Student: A methionine, the second of a pair on one helix, sits in the binding site of this Sphingomonas response regulator receiver domain-containing protein. The binder is a nanobody, numbered sequentially rather than by an antibody scheme.

Target: MTNRVLLVEDEPLIAMMLEDFLDVLDRQCAGTADCVETALPLVEAGGFDCAILDVNLRGGEKSWPIAAALAERQVPFVFATGGADDMIAEEFRGRPILQKPFTLDGVEKALDALA

Starting nanobody: EVQLLESGGGEVQPGGSLRLSCAASGFTFSRYFMSWYRQAPGKQREWVSHILIRGRTYYAESVKGRFTISRDNAKNTLYLQMSSLRAEDTAVYYCARLDIDYGGIVEVWGQGTLVTVKP

Here is the predicted structure of the unmutated complex.
Amino acid sequence: MTNRVLLVEDEPLIAMMLEDFLDVLDRQCAGTADCVETALPLVEAGGFDCAILDVNLRGGEKSWPIAAALAERQVPFVFATGGADDMIAEEFRGRPILQKPFTLDGVEKALDALA
Amino acid sequence: EVQLLESGGGEVQPGGSLRLSCAASGFTFSRYFMSWYRQAPGKQREWVSHILIRGRTYYAESVKGRFTISRDNAKNTLYLQMSSLRAEDTAVYYCARLDIDYGGIVEVWGQGTLVTVKP
């Protein structure tokens, strides 16, 4: 079940576009975070079924601590990347990837694969 | 090929109204975020408004309450209804399609349409 989606994305326009895609797909945006510090409390609180997790956040910050927290709680997630797969930390290799450019169809397929 | 063609610009008196149009072709218009930008002479291009796929809208503070962005997906057309126009609204107005690409947000631009608000 991937109806309630946590978005972790530091670019406000990209976050807005992803929220709009979720709405078109009849999914819920359960929350949005733009950095590790704001994302971790949301992960701990729960209330979502899966996450879309940007690899690179503001200031060169990687989302690995967020990914680890999600994995620890057995919450499925997809990485959103603009680059090659070798940017993904070894421990998360093999997880689904949503590659830019994002499309409505691509987001739908990525979320469906998590179910 | 992606094409955006703005129209509807012209001269208008202060307090007047204009409706700008942007005809889109070469892509599935209904599946994209669309935007208006403007550039006054000697100034940097500035954002005016976004409209999302399902019609949610966002506006720059300087135009809130005076401008309305809308879209007609059947006609592949983006609109900007401008009212209560002021001298500072004089600019070339650009239609833009927003994409997310490898380096972040990528904007595809039209050629622009001139709006002149007479002093």

What kind of evidence do we have?

Tutor: Every structure and binding outcome here is a computed prediction, with nothing measured in an assay.

Student: The first trial gives the binder histidine in place of Arg31 in CDR1 and lysine in place of Arg54 in CDR2. What happens?

Tutor: The pair is predicted to bind better and becomes the working design. Arg31 only grazes the target's Leu104 and Asp105, whereas His31 rests against Leu104. Lys54 stays against the target's Asp23 and Val24, but loses arginine's hydrogen bonds to their backbone and its salt bridges to Asp23 and Asp26. Binder Ile100 also leaves target Lys100. Neither mutation can be credited alone.

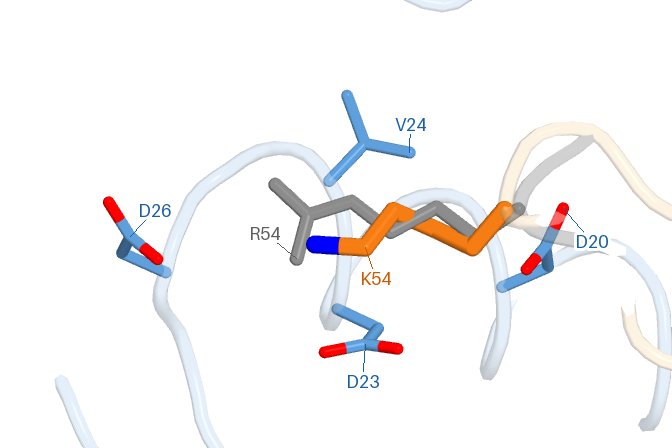
Lysine in place of Arg54, with the old side chain gray, the new one orange, and target Asp20, Asp23, Val24 and Asp26 blue. In every panel, a dashed line is a polar contact in that particular model; the text goes by what most predictions agree on, which may be fewer bonds.

Student: What about serine in place of Asp99, in CDR3?

Tutor: Predicted binding is about the same, so Asp99 stays. The aspartate has no consistent partner, and serine merely brushes target Met17, though some contacts shift elsewhere.

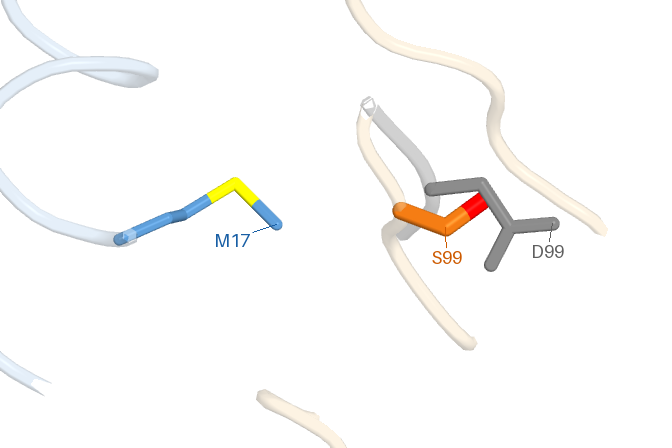
Serine in place of Asp99, with target Met17.

Student: And arginine in place of Ile53, in CDR2?

Tutor: That is predicted to bind far worse. Ile53 lies against the target's Phe21 and Val24, and its backbone hydrogen-bonds to Asp20. The variant cannot be placed reliably, but a charged group probably suits that greasy patch poorly.

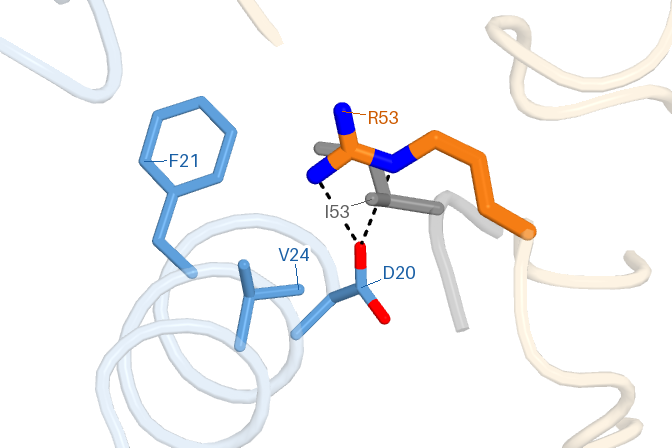
Arginine in place of Ile53, with target Asp20, Phe21 and Val24.

Student: How does valine in place of Phe33, in CDR1, fare?

Tutor: It is predicted to bind worse, so Phe33 remains. The ring covers the target's Met17, Asp20 and Phe21. Valine may leave too much space unfilled in this design, although its binding geometry is uncertain.

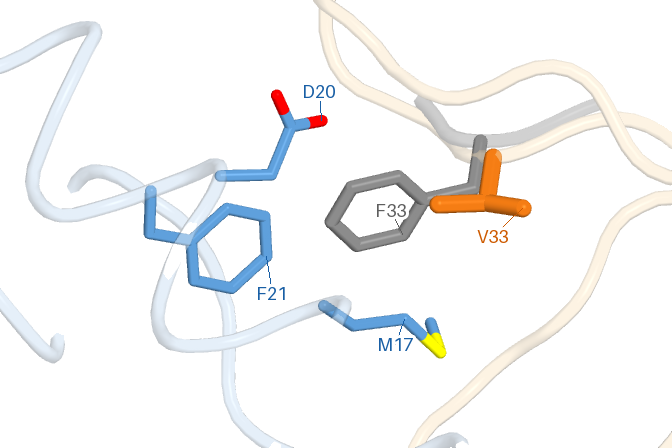
Valine in place of Phe33, with target Met17, Asp20 and Phe21.

Student: What does phenylalanine in place of Leu52 do in CDR2?

Tutor: The nanobody is predicted to bind better, and the mutation is kept. In the working design, leucine meets only target Asp20, while phenylalanine also reaches Leu13, Met16 and Met17. Flexible methionine side chains fit well against aromatic rings, which plausibly explains the gain.

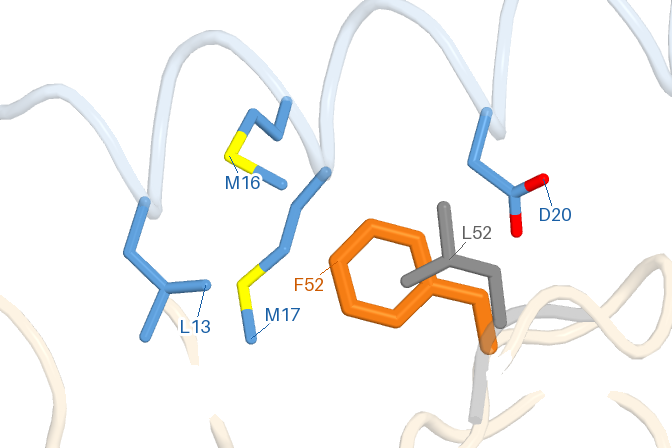
Phenylalanine in place of Leu52, with target Leu13, Met16, Met17 and Asp20.

Student: Next, CDR3 gets aspartate in place of Tyr102 and valine in place of Ile105. What is the result?

Tutor: Together they are predicted to bind better, and both join the working design. Asp102 sits against target Gly82, as tyrosine does. Val105 keeps the target's Leu13 and Met17 but loses Ile14. These contacts don't explain the improvement.

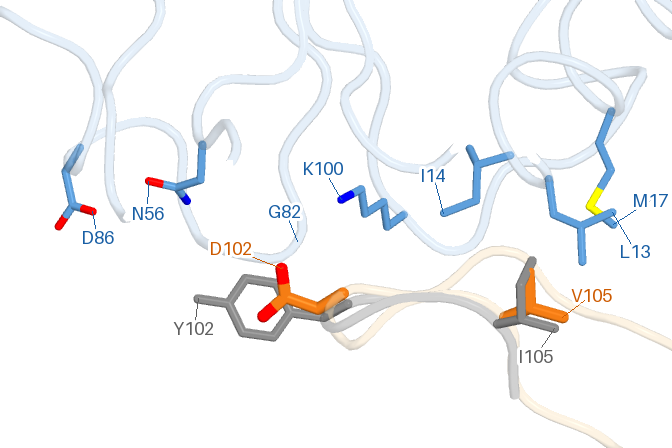
Aspartate in place of Tyr102 and valine in place of Ile105, with target residues including Leu13, Ile14, Met17, Gly82 and Lys100.

Student: And tryptophan in place of both Tyr32, in CDR1, and Phe52?

Tutor: This variant is predicted to bind far worse and is dropped. Tyr32 skims target Thr103, and Trp32 adds only a light touch on target Phe102. Trp52 keeps the target's Met16 and Asp20 but trades Leu13 and Met17 for Glu19. The larger ring may not fit the hydrophobic spot, though the trial doesn't separate the two mutations.

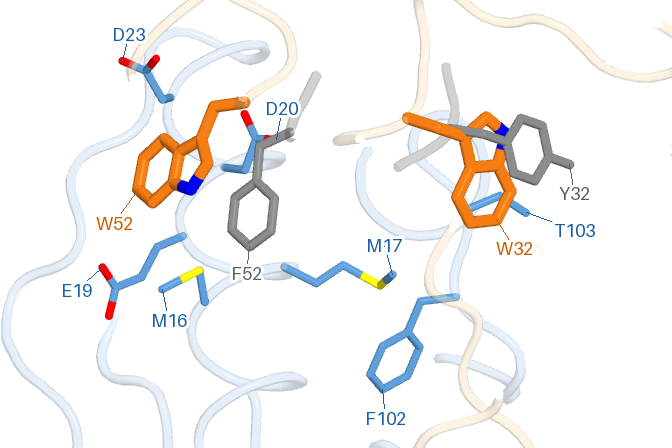
Tryptophan in place of Tyr32 and Phe52, with target residues including Met16, Met17, Glu19, Phe102 and Thr103.

Student: What happens with valine in place of Phe33 on the present working design?

Tutor: This time it is predicted to bind better, and it is carried forward. Val33 retains target Met17 while giving up Asp20 and Phe21. Binder Ile53 now leans on target Asp20, and Phe52 leaves target Leu13. Perhaps a ring at 52 makes one at 33 unnecessary, but binder positions 102 and 105 also differ from the earlier attempt. A mutation's effect depends on the sequence around it.

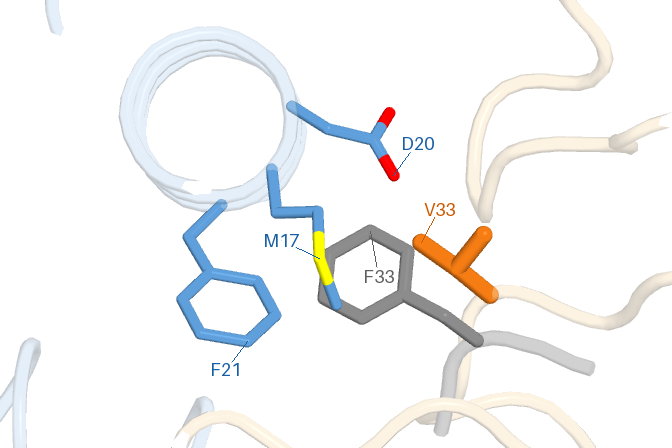
Valine in place of Phe33, with target Met17, Asp20 and Phe21.

Student: What about asparagine in place of Asp102?

Tutor: It is predicted to bind far worse. Asp102 rests on target Gly82, while the variant has no dependable placement. Asparagine is similar in size but neutral, which suggests that the charge matters here.

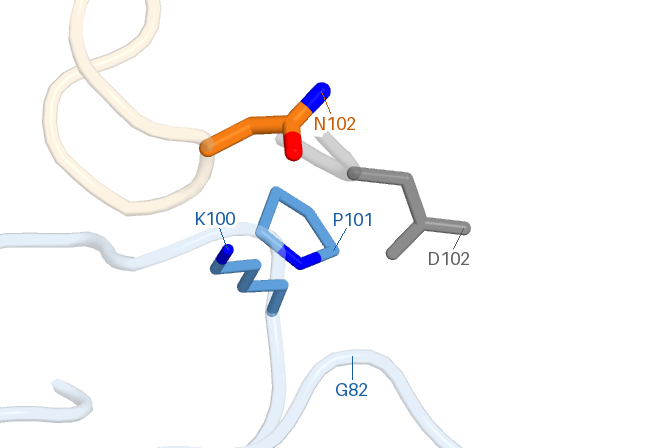
Asparagine in place of Asp102, overlaid on the earlier design's pose, with target Gly82, Lys100 and Pro101.

Student: And isoleucine in place of Phe52?

Tutor: That too is predicted to bind far worse. Phe52 spans the target's Met16, Met17 and Asp20. Isoleucine's contacts can't be trusted, but a shorter, branched side chain probably cannot cover the same stretch of helix.

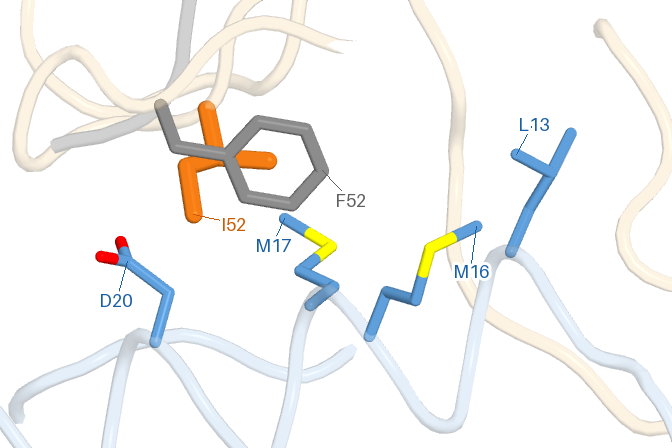
Isoleucine in place of Phe52, with target Leu13, Met16, Met17 and Asp20.

Student: How does threonine in place of Asp102 do?

Tutor: With threonine, the nanobody is predicted to bind far worse. No clear arrangement emerges, so the fate of the contact with target Gly82 is unknown. A hydroxyl apparently cannot replace the carboxylate.

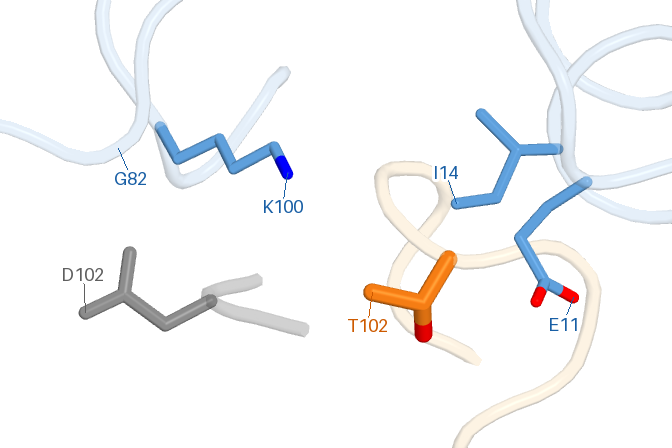
Threonine in place of Asp102, overlaid on the earlier design's pose, with target Glu11, Ile14, Gly82 and Lys100.

Student: What of alanine in place of Arg56, in CDR2?

Tutor: Predicted binding is essentially unchanged, and the working design keeps Arg56. Neither side chain steadily engages the target. Binder Asp101 settles against target Pro101, with no evident benefit.

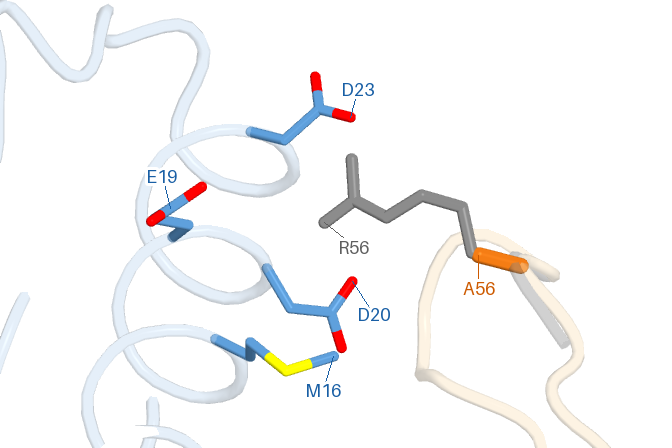
Alanine in place of Arg56, with target Met16, Glu19, Asp20 and Asp23.

Student: And glycine in place of Phe52, together with tyrosine in place of Asp102?

Tutor: The combination is predicted to bind far worse, with no credible docked position. Glycine removes the ring lying on the target's methionines, and tyrosine removes the charge beside target Gly82. Either could contribute, although earlier designs accommodate Tyr102.

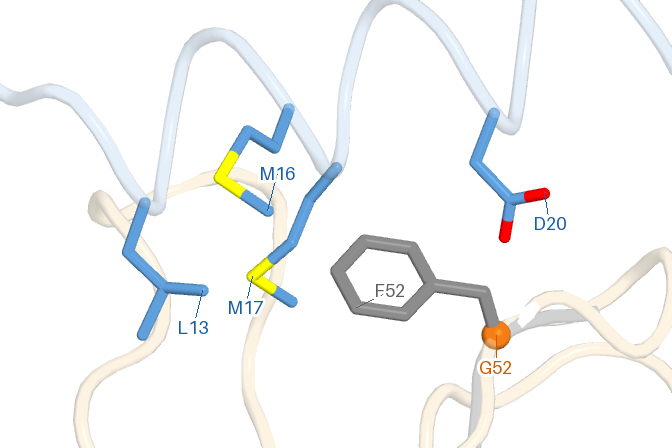
Glycine in place of Phe52, overlaid on the earlier design's pose, with target Leu13, Met16, Met17 and Asp20.

Student: What follows from glutamate in place of Asp101 and asparagine in place of Gly104, both in CDR3?

Tutor: This pair is predicted to bind far worse. Glu101 keeps aspartate's faint contact with target Lys100 but loses the one with Pro101, and binder position 104 grazes target Ile14 either way. Binder Asp102 even gains a salt bridge to target Lys100, so the contacts don't account for the drop. Replacing glycine might strain the loop.

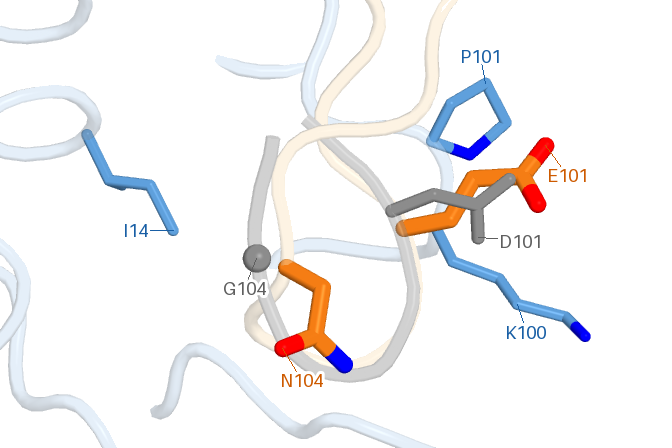
Glutamate in place of Asp101 and asparagine in place of Gly104, with target Ile14, Lys100 and Pro101.

Student: How about arginine in place of Asp102?

Tutor: Reversing the charge gives a design predicted to bind far worse. Its placement is unresolved, but a long, positive side chain beside target Gly82 could be repelled by the target's nearby Lys100.

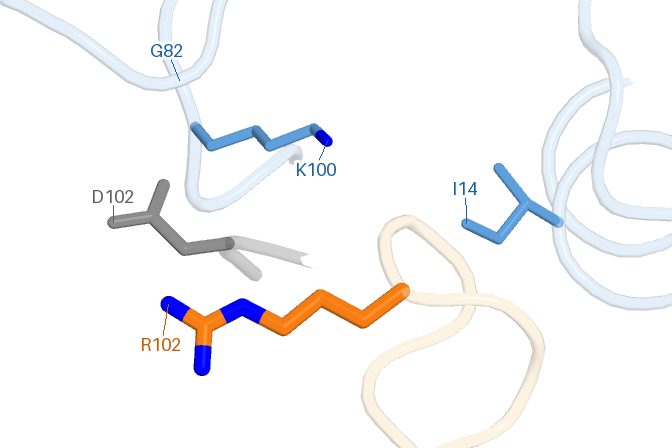
Arginine in place of Asp102, overlaid on the earlier design's pose, with target Ile14, Gly82 and Lys100.

Student: And leucine in place of Phe52, restoring the starting residue?

Tutor: The reversion is predicted to bind far worse. Leucine holds the target's Met16 and Asp20 but misses Met17, and a new salt bridge from binder Lys54 to target Asp23 doesn't compensate. Losing this ring may cost more now that binder position 33 has none.

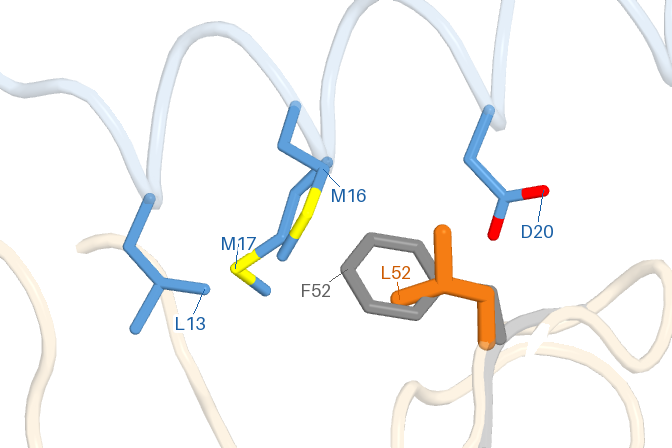
Leucine in place of Phe52, with target Leu13, Met16, Met17 and Asp20.

Student: What does leucine in place of Gly103 do in CDR3?

Tutor: It is predicted to bind far worse. Gly103 has no lasting target contact and the variant has no reliable fit, so contacts offer no explanation. The loop may need a backbone shape that glycine adopts easily.

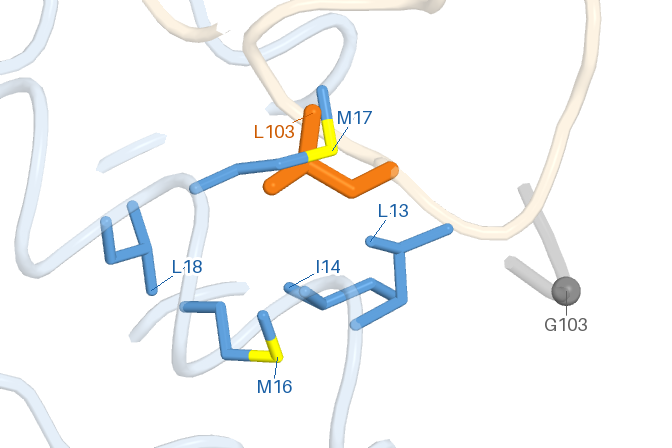
Leucine in place of Gly103, overlaid on the earlier design's pose, with target Leu13, Ile14, Met16, Met17 and Leu18.

Student: Which design comes out best overall?

Tutor: The one carrying His31, Val33, Phe52, Lys54, Asp102 and Val105. It is predicted to bind far better than the start, with moderate confidence in the modelled interface.

Final nanobody: EVQLLESGGGEVQPGGSLRLSCAASGFTFSHYVMSWYRQAPGKQREWVSHIFIKGRTYYAESVKGRFTISRDNAKNTLYLQMSSLRAEDTAVYYCARLDIDDGGVVEVWGQGTLVTVKP

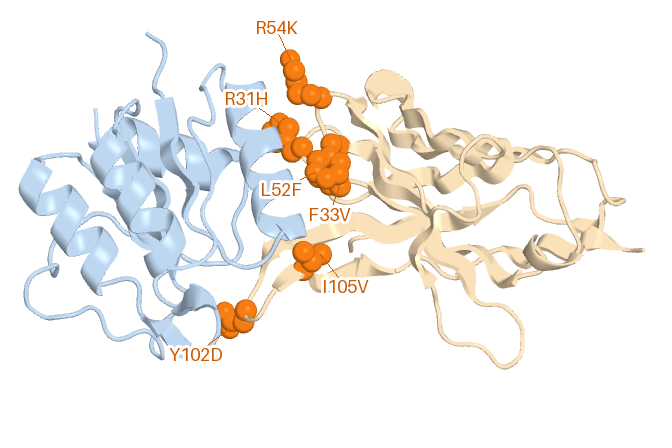
The final complex, with the target pale blue, the binder pale orange, and side chains that differ from the start as orange spheres.

Student: So what does this target want from a binder?

Tutor: The predictions favor hydrophobic cover around target Met17, supplied by the binder's Val33, Phe52, Leu98 and Ile100. Ile100 also pairs backbone to backbone with target Phe102. Alongside, binder His50 and Val105 cover target Leu13, and binder Tyr58 meets target Met16.

On the binder, they favor phenylalanine at 52, nonpolar isoleucine at 53 against the target's Phe21 and Val24, and a short, acidic aspartate at 102 beside target Gly82. Valine at 33 helps only in the later setting that includes Phe52, while His31, Lys54 and Val105 have support only from paired mutations.

They argue against smaller side chains at 52, and possibly tryptophan, against arginine at 53, against neutralizing or reversing Asp102, and against bulk at Gly103. An added salt bridge does not by itself mean better predicted binding.